# Substitutions in a minibinder against the PurH MGS-like domain

The target was the MGS-like domain of the bifunctional purine biosynthesis protein PurH from Pseudomonas aeruginosa.

Target sequence: TRLPIRRALISVSDKTGVVDFARELVALGVEILSTGGTYKLLRDNGISAVEVADYTGFPEMMDGRVKTLHPKVHGGILGRRDLDGAVMEQHGIKPIDLVAVNLYPFEATVARPDCDLPTAIENIDIGGPTMVRSAAKNHKDVAIVV

Starting binder: SEEEKRRDAQELIDELYENARDLEAAFGVKIEIEFEGDEVSVEMTPLSDISERDFEGLKELFRSYASFRFDMYKARLQ

In silico complex, binder last:
């Protein structure tokens, strides 16, 4: 992408290629946020990643079903970099510049009329559909890889 | 403009209620949202066998989310 990517959220059900992808992001100085099995896989392969629960400081509850609704995640994706900086700072929210949920090309996934991005993300947690809508609204500032 | 303010307000309201409905369905709670001048308040009532710890955590989470979204909306009005 053209945008500087400093922080990425990676949470995928299909782990194919995710370690190599994350390794390249870390080599470029990108902080990796991750969840569940993706986080464990990255850690087991020596990739420096931060678990979302540690990133937000919100303890894992409800079997992790609500973690992406937390303002530090949701706001990092939704916050427009040119307009919302002050409110993001007020709430302690840092930008999340890339969201990778299944590592398919974003344009190919969005172009399919019978397969939409919200459906693919619902398997992450309850906040997934809101996260997708927020990233779509903020497509200028946030890259989505599916 | 007045059209932009109305649109921003409607987007806030639609998003908060959509997420509230999703949480109500997923966890068996009732969520009430009130806009009081310069603040938003959230009340939550358990309708299911949810643990006290999970219930309080969910309430805190949604209140934090709603507060951030409302502050974001208010900053836009300025």
């Amino acid at each position: 992408t053209r945008l500087p990517i400093r922080r990425a959220l990676i949470s995928v059900s299909d782990k194919t290629g995710v370690v190599d992808f994350a390794r390249e992001l870390v080599a470029l100085g990108v902080e990796i946020l991750s969840t569940g099995g993706t986080y464990k896989l990255l850690r087991d392969n020596g990739i420096s990643a931060v678990e979302v629960a540690d990133y937000t400081g919100f303890p894992e509850m409800m079997d992790g079903r609500v973690k992406t609704l937390h303002p530090k995640v949701h706001g990092g994706i939704l916050g427009r970099r040119d307009l919302d900086g002050a409110v993001m700072e007020q709430h302690g929210i840092k930008p999340i510049d890339l969201v990778a949920v299944n590592l398919y090309p974003f344009e190919a996934t969005v172009a399919r009329p019978d397969c939409d991005l919200p459906t693919a993300i619902e398997n992450i947690d309850i906040g997934g559909p809101t996260m997708v809508r927020s990233a779509a609204k903020n497509h200028k500032d946030v890259a989505i890889v599916v | 403009s007045e059209e932009e303010k109305r649109r921003d307000a409607q987007e806030l309201i639609d998003e908060l209620y959509e997420n509230a409905r999703d949480l109500e369905a997923a966890f068996g709670v009732k969520i009430e949202i009130e806009f009081e001048g310069d603040e938003v308040s959230v009340e939550m009532t358990p309708l299911s066998d949810i643990s006290e710890r999970d219930f309080e955590g969910l309430k805190e989470l949604f209140r934090s989310y709603a507060s951030f979204r409302f502050d974001m909306y208010k900053a836009r009005l300025q």

All structures and binding effects here, however plausible, were computed rather than measured.

## Glu18Ile/Ser67Glu/Arg69Phe

Glu18Ile/Ser67Glu/Arg69Phe was predicted to strengthen binding, so this mutant became the template, the design on which further substitutions were made. Binder Phe69 lay against target His74 and Leu78 as arginine had, and an uncharged ring may have suited those neighbours better. Ile18 gave up a salt bridge to target Arg133, but binder Glu15 formed one instead. Position 67 only grazed target His91 before and after.

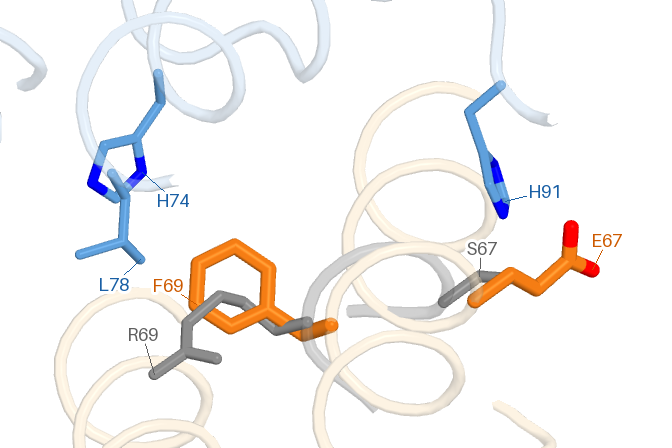
Arg69Phe and Ser67Glu near target His74, Leu78 and His91, with old side chains gray, new ones orange and target residues blue. The close-ups each come from a single predicted structure, whose polar contacts are dashed; only those that persist from model to model count as bonds in the text.

## Gly57Ser/Tyr65Gln

The Gly57Ser/Tyr65Gln mutant's computed binding was on par with that of the template, which was kept. Binder Gln65 lost the ring's packing on target Leu69, Pro71 and His74, but still hydrogen-bonded to His74 and added a bond to the Leu69 backbone. Ser57 settled against target Phe58 and Met61, so gains and losses may have cancelled.

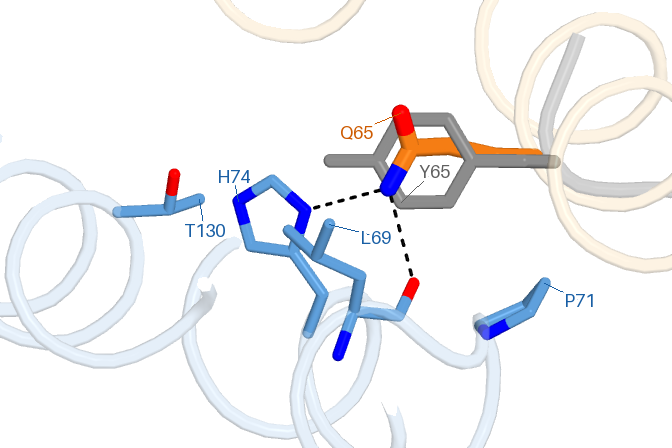
Tyr65Gln with target Leu69, Pro71, His74 and Thr130.

## Asn19Met/Phe68Leu

Grafting Asn19Met/Phe68Leu onto the template greatly improved its predicted grip, and both substitutions were carried forward. Binder Met19 traded a hydrogen bond to target Thr130 for packing against His74. Leu68 kept target His91 and Ile93, left Gly75, Val87 and Met88, and reached Pro71. Binder Asp54 also gained a hydrogen bond to the target's Met62 backbone. A flexible methionine and a smaller hydrophobic group at 68 perhaps seated the helices better, though neither was tested alone.

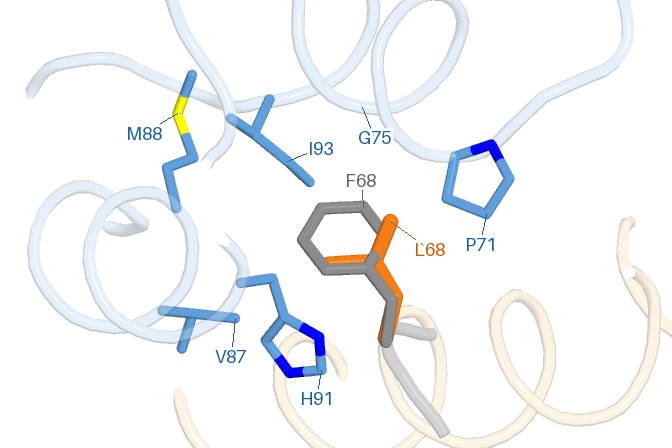
Phe68Leu among target Pro71, Gly75, Val87, Met88, His91 and Ile93.

## Ile18Met/Met72Val/Arg76Ser

In the prediction, Ile18Met/Met72Val/Arg76Ser made binding much weaker. Binder Val72 still touched target Val87 but no longer Asp84. Ser76 hydrogen-bonded to target Arg80, but lost arginine's salt bridge to Asp84 and its bond to the Leu78 backbone. Shortening both side chains probably cost more than Met18 gained against target Arg133.

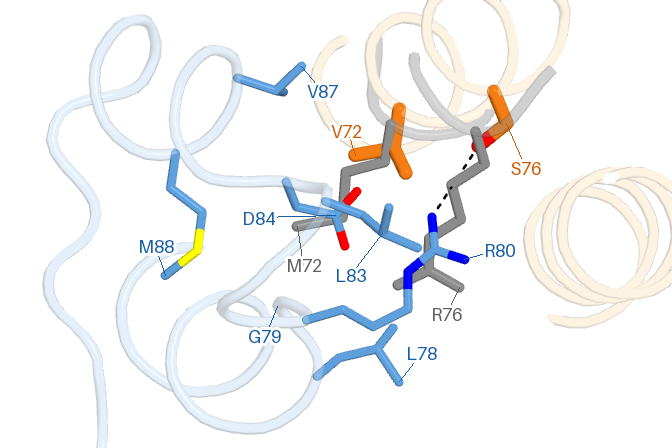
Met72Val and Arg76Ser near target Leu78, Arg80, Asp84 and Val87.

## Tyr65Phe/Asp71Ser

For Tyr65Phe/Asp71Ser, modelled binding was weaker than the template's. Binder Phe65 preserved the ring's packing but, lacking the hydroxyl, lost hydrogen bonds to target His74 and the His70 backbone. Ser71 kept aspartate's bond to target His91 and dropped the one to Gln90. Either polar loss could have contributed.

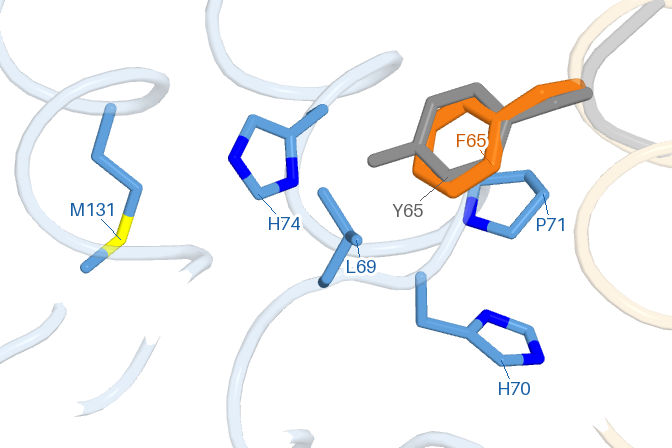
Tyr65Phe beside target Leu69, His70, Pro71 and His74.

## Leu68Phe/Phe69Leu/Asp71Ser

Putting Leu68Phe/Phe69Leu/Asp71Ser into the template loosened its computed hold sharply. Restoring binder Phe68 exchanged target Pro71 for Gly75 and Val87. The binder's new Leu69 lost target His74 and scarcely reached Leu78, while Ser71 again lacked the Gln90 bond. Leucine seemed a poor stand-in for a ring at 69, although the accompanying changes may have shared the blame.

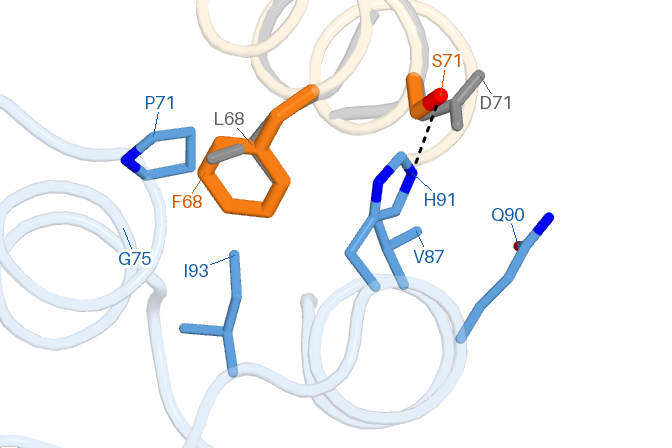
Leu68Phe and Asp71Ser with target Pro71, Gly75, Val87, Gln90 and His91.

## Tyr65Val/Glu67His/Met72Tyr

Tyr65Val/Glu67His/Met72Tyr was predicted to weaken binding. Binder Tyr72 spread across target Gly75, Leu78, Gly79, Asp84, Val87 and Met88, and hydrogen-bonded to the Gly75 backbone. Val65, however, retained only target Pro71 and made no hydrogen bonds, while His67 stayed peripheral. A broader footprint at 72 apparently could not make up for losses elsewhere.

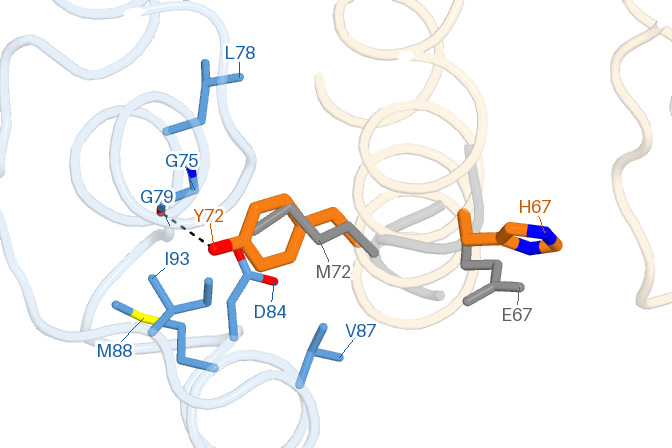
Met72Tyr and Glu67His with target Gly75, Leu78, Asp84, Val87 and Met88.

## Met19Thr/Asp71Trp/Arg76Ile

The Met19Thr/Asp71Trp/Arg76Ile mutant fell far below the template in predicted binding. It could not be placed reliably on the target, so its contacts could not explain the result. In the template, the replaced side chains had packed on target His74, hydrogen-bonded to Gln90 and His91, and paired with Asp84, and removing them together was plausibly too much.

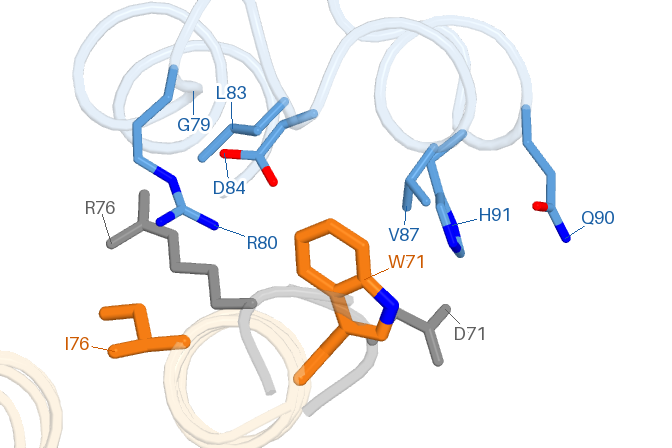
Asp71Trp and Arg76Ile with target Arg80, Asp84, Gln90 and His91.

## Tyr65Gln/Glu67Arg/Phe69His

Adding Tyr65Gln/Glu67Arg/Phe69His loosened the template's modelled grip. Binder Gln65 kept target Pro71 and the His74 hydrogen bond but lost Leu69 and His70. His69 rested on target Leu78 alone, and binder Met19 also left His74, so thinner packing around that histidine may have mattered. Arg67 reversed a charge while remaining barely in reach of target His91.

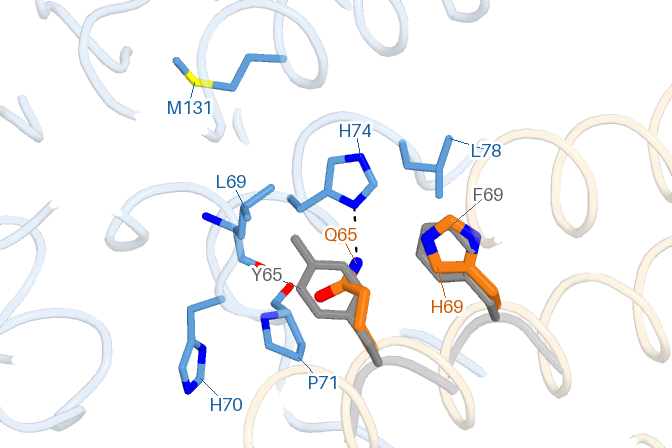
Tyr65Gln and Phe69His near target Leu69, His70, Pro71, His74 and Leu78.

## Glu3Ala/Tyr65Asn/Phe69His

On this prediction, Glu3Ala/Tyr65Asn/Phe69His made binding slightly stronger, and the mutant became the template. Binder Asn65 hydrogen-bonded to the backbone of target Leu69 and touched Pro71. This time His69 both packed on and hydrogen-bonded to target His74 while keeping Leu78. Ala3 had no lasting target contact.

The same histidine had missed target His74 in the preceding mutant. The shorter amide at 65 may have left it room to take over tyrosine's role as a hydrogen-bond partner, though the mutants also differed at 3 and 67.

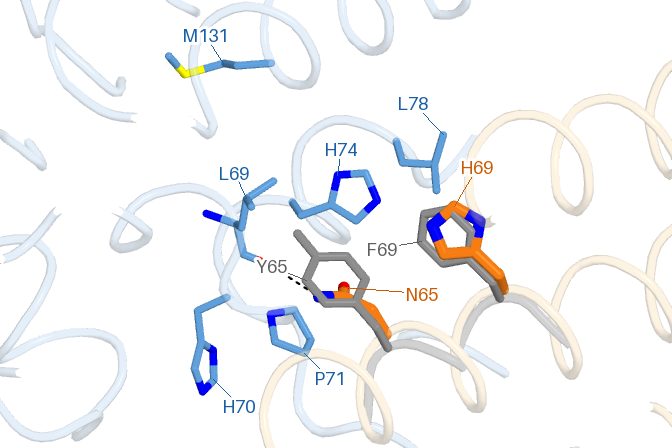
Tyr65Asn and Phe69His near target Leu69, Pro71, His74 and Leu78.

## Asp8Gln/Ala26Tyr

With Asp8Gln/Ala26Tyr, computed binding was weaker than that of the new template. Binder Gln8 reduced a salt bridge with target Arg80 to a hydrogen bond. Tyr26 kept target Ile126 and engaged Arg65, but binder Phe27 lost its own contact with that arginine. Either the missing charge or crowding by tyrosine could have been responsible.

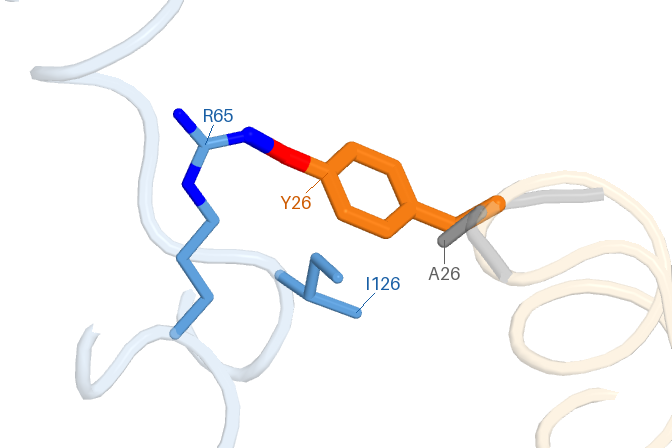
Ala26Tyr beside target Arg65 and Ile126.

## Glu36Asp/Glu52Asp/His69Phe

Grafting Glu36Asp/Glu52Asp/His69Phe onto the template weakened its predicted hold. Binder positions 36 and 52 made no persistent target contact in either form. Phe69 packed on target His74 and Leu78 but could not supply histidine's hydrogen bond. That loss was the likeliest cause, since binder Tyr65 was no longer there to bond with His74.

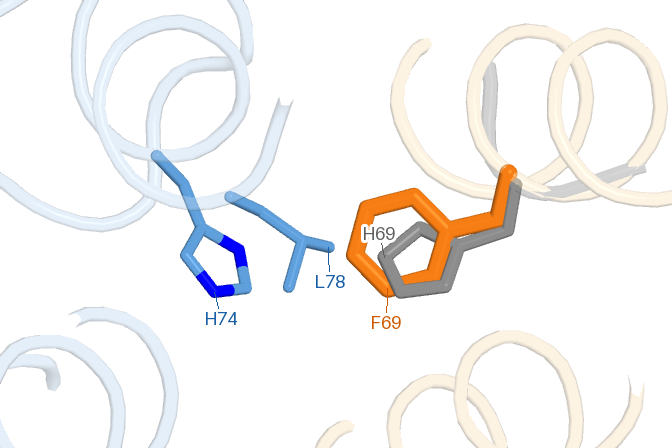
His69Phe against target His74 and Leu78.

## Glu15Gln/Met19Asn/Leu61Phe

Glu15Gln/Met19Asn/Leu61Phe was predicted to make binding far weaker. Neutral Gln15 on the binder lost salt bridges to target Arg133 and Lys137 and bonded to Thr130 instead. Asn19 only brushed target His74, where methionine had packed, and the bulkier Phe61 swapped target Phe58 for Met61. Lost charge pairing and lost packing may both have contributed.

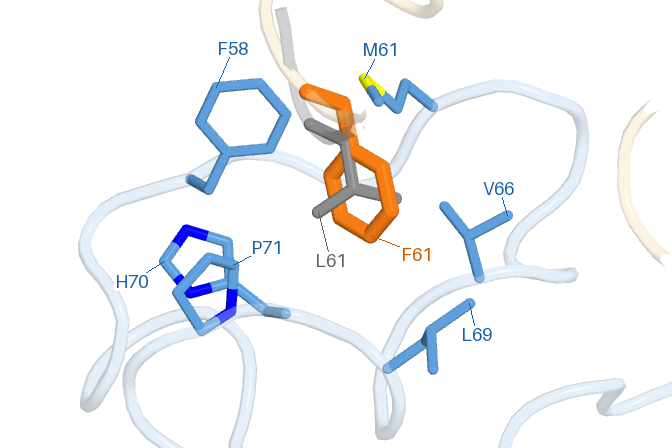
Leu61Phe among target Phe58, Met61, Val66, Leu69 and His70.

## Ala25Glu/Asn65Phe/His69Ala

Modelled binding of Ala25Glu/Asn65Phe/His69Ala was much weaker than the template's. Binder Phe65 covered target Leu69, His70, Pro71 and His74 but forfeited the backbone hydrogen bond. Ala69 lost histidine's contacts with target His74 and Leu78, and Glu25 found no steady partner. Extra nonpolar surface at 65 seemingly could not replace what was removed.

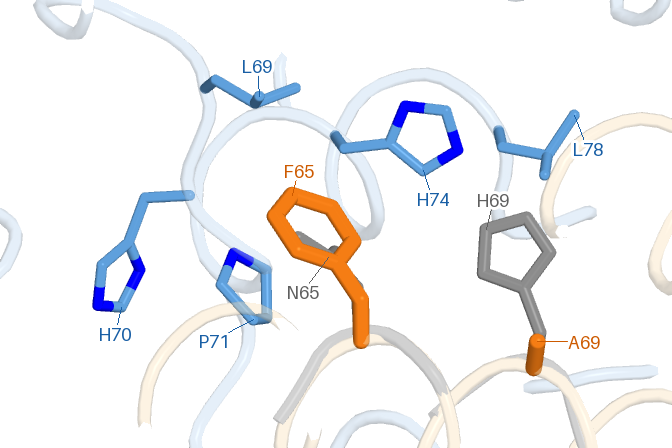
Asn65Phe and His69Ala with target Leu69, His70, Pro71, His74 and Leu78.

## Asn65Phe/Leu68Gln

Introducing Asn65Phe/Leu68Gln greatly loosened the template's computed grip. Binder Phe65 again exchanged a hydrogen bond for packing. Gln68 lost target His91 and placed a polar amide against Pro71 and Ile93, nonpolar partners that probably offered little return for the water it had to shed.

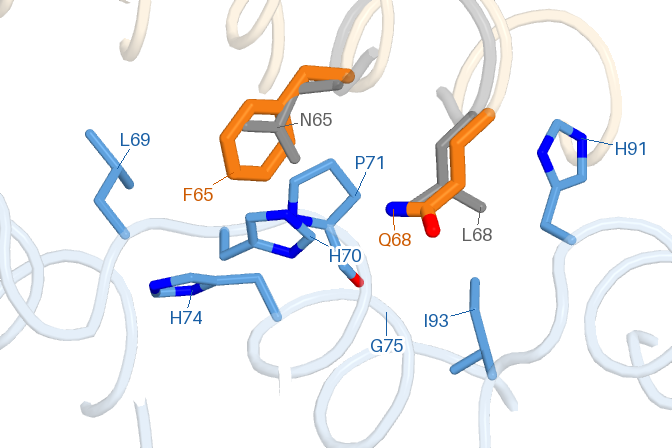
Leu68Gln and Asn65Phe with target Leu69, Pro71, His74, His91 and Ile93.

## Leu61Met/His69Trp/Met72Thr

Leu61Met/His69Trp/Met72Thr made predicted binding much weaker. Binder Met61 kept leucine's partners, which suggested that the trouble lay elsewhere. Trp69 packed on target His74 and Leu78 without the hydrogen bond, while the short Thr72 lost target Leu78 and hardly reached Asp84 or Val87. As in most of the weaker mutants, binder Met19 also slipped off target His74.

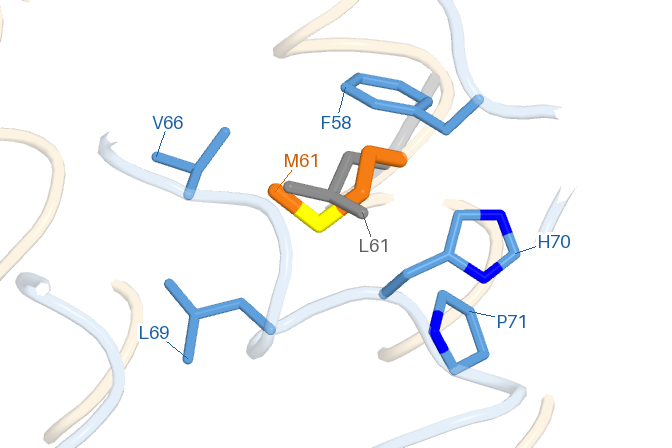
Leu61Met among target Phe58, Val66, Leu69 and His70.

## The final design and what the predictions favored

The best design was the template established by Glu3Ala/Tyr65Asn/Phe69His. Relative to the start it carried Glu3Ala/Glu18Ile/Asn19Met/Tyr65Asn/Ser67Glu/Phe68Leu/Arg69His, with far stronger predicted binding and a confidently modelled interface.

Final binder: SEAEKRRDAQELIDELYIMARDLEAAFGVKIEIEFEGDEVSVEMTPLSDISERDFEGLKELFRSNAELHFDMYKARLQ

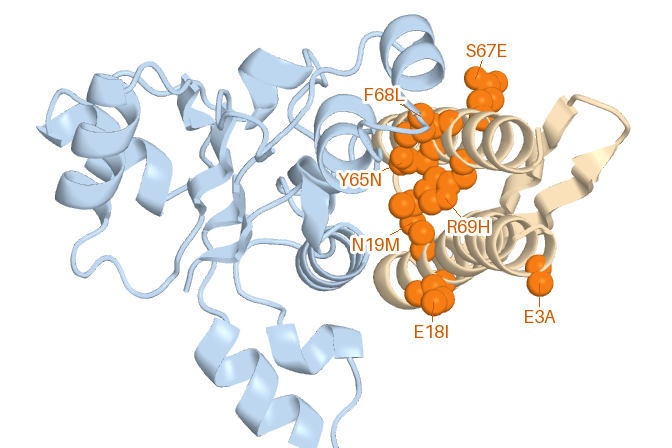
The final complex, with the target pale blue, the binder pale orange and side chains that differ from the start as orange spheres.

Because substitutions always came in groups, preferences at single positions remained inferences. Around target Pro71 and His74, the predictions favored a flexible hydrophobic methionine at binder position 19 and a compact leucine at 68, the pair that brought the largest gain. They also favored a hydrogen-bonding side chain at 65 alongside a modest ring at 69, with Asn65 and His69 slightly ahead of Tyr65 and Phe69.

Further out, the favored design kept binder Phe27, Leu58 and Leu61 on the nonpolar patch formed by target Phe58, Met62, Val66 and Ile126, and a long Met72 reaching target Leu78 and Val87. Charged binder residues completed the interface: Asp8 paired with target Arg80, Glu15 with Arg133 and Lys137, and Arg76 with Asp84, while Asp71 hydrogen-bonded to target Gln90 and His91.

The predictions disfavored combinations that removed those charges, shortened binder residues 19 or 72, put a polar group at 68, or left 65 without a hydrogen bond. At 69, leucine, alanine and tryptophan all appeared only in mutants predicted to bind far more weakly, so the favored choice was a small ring able both to pack on and to hydrogen-bond with target His74.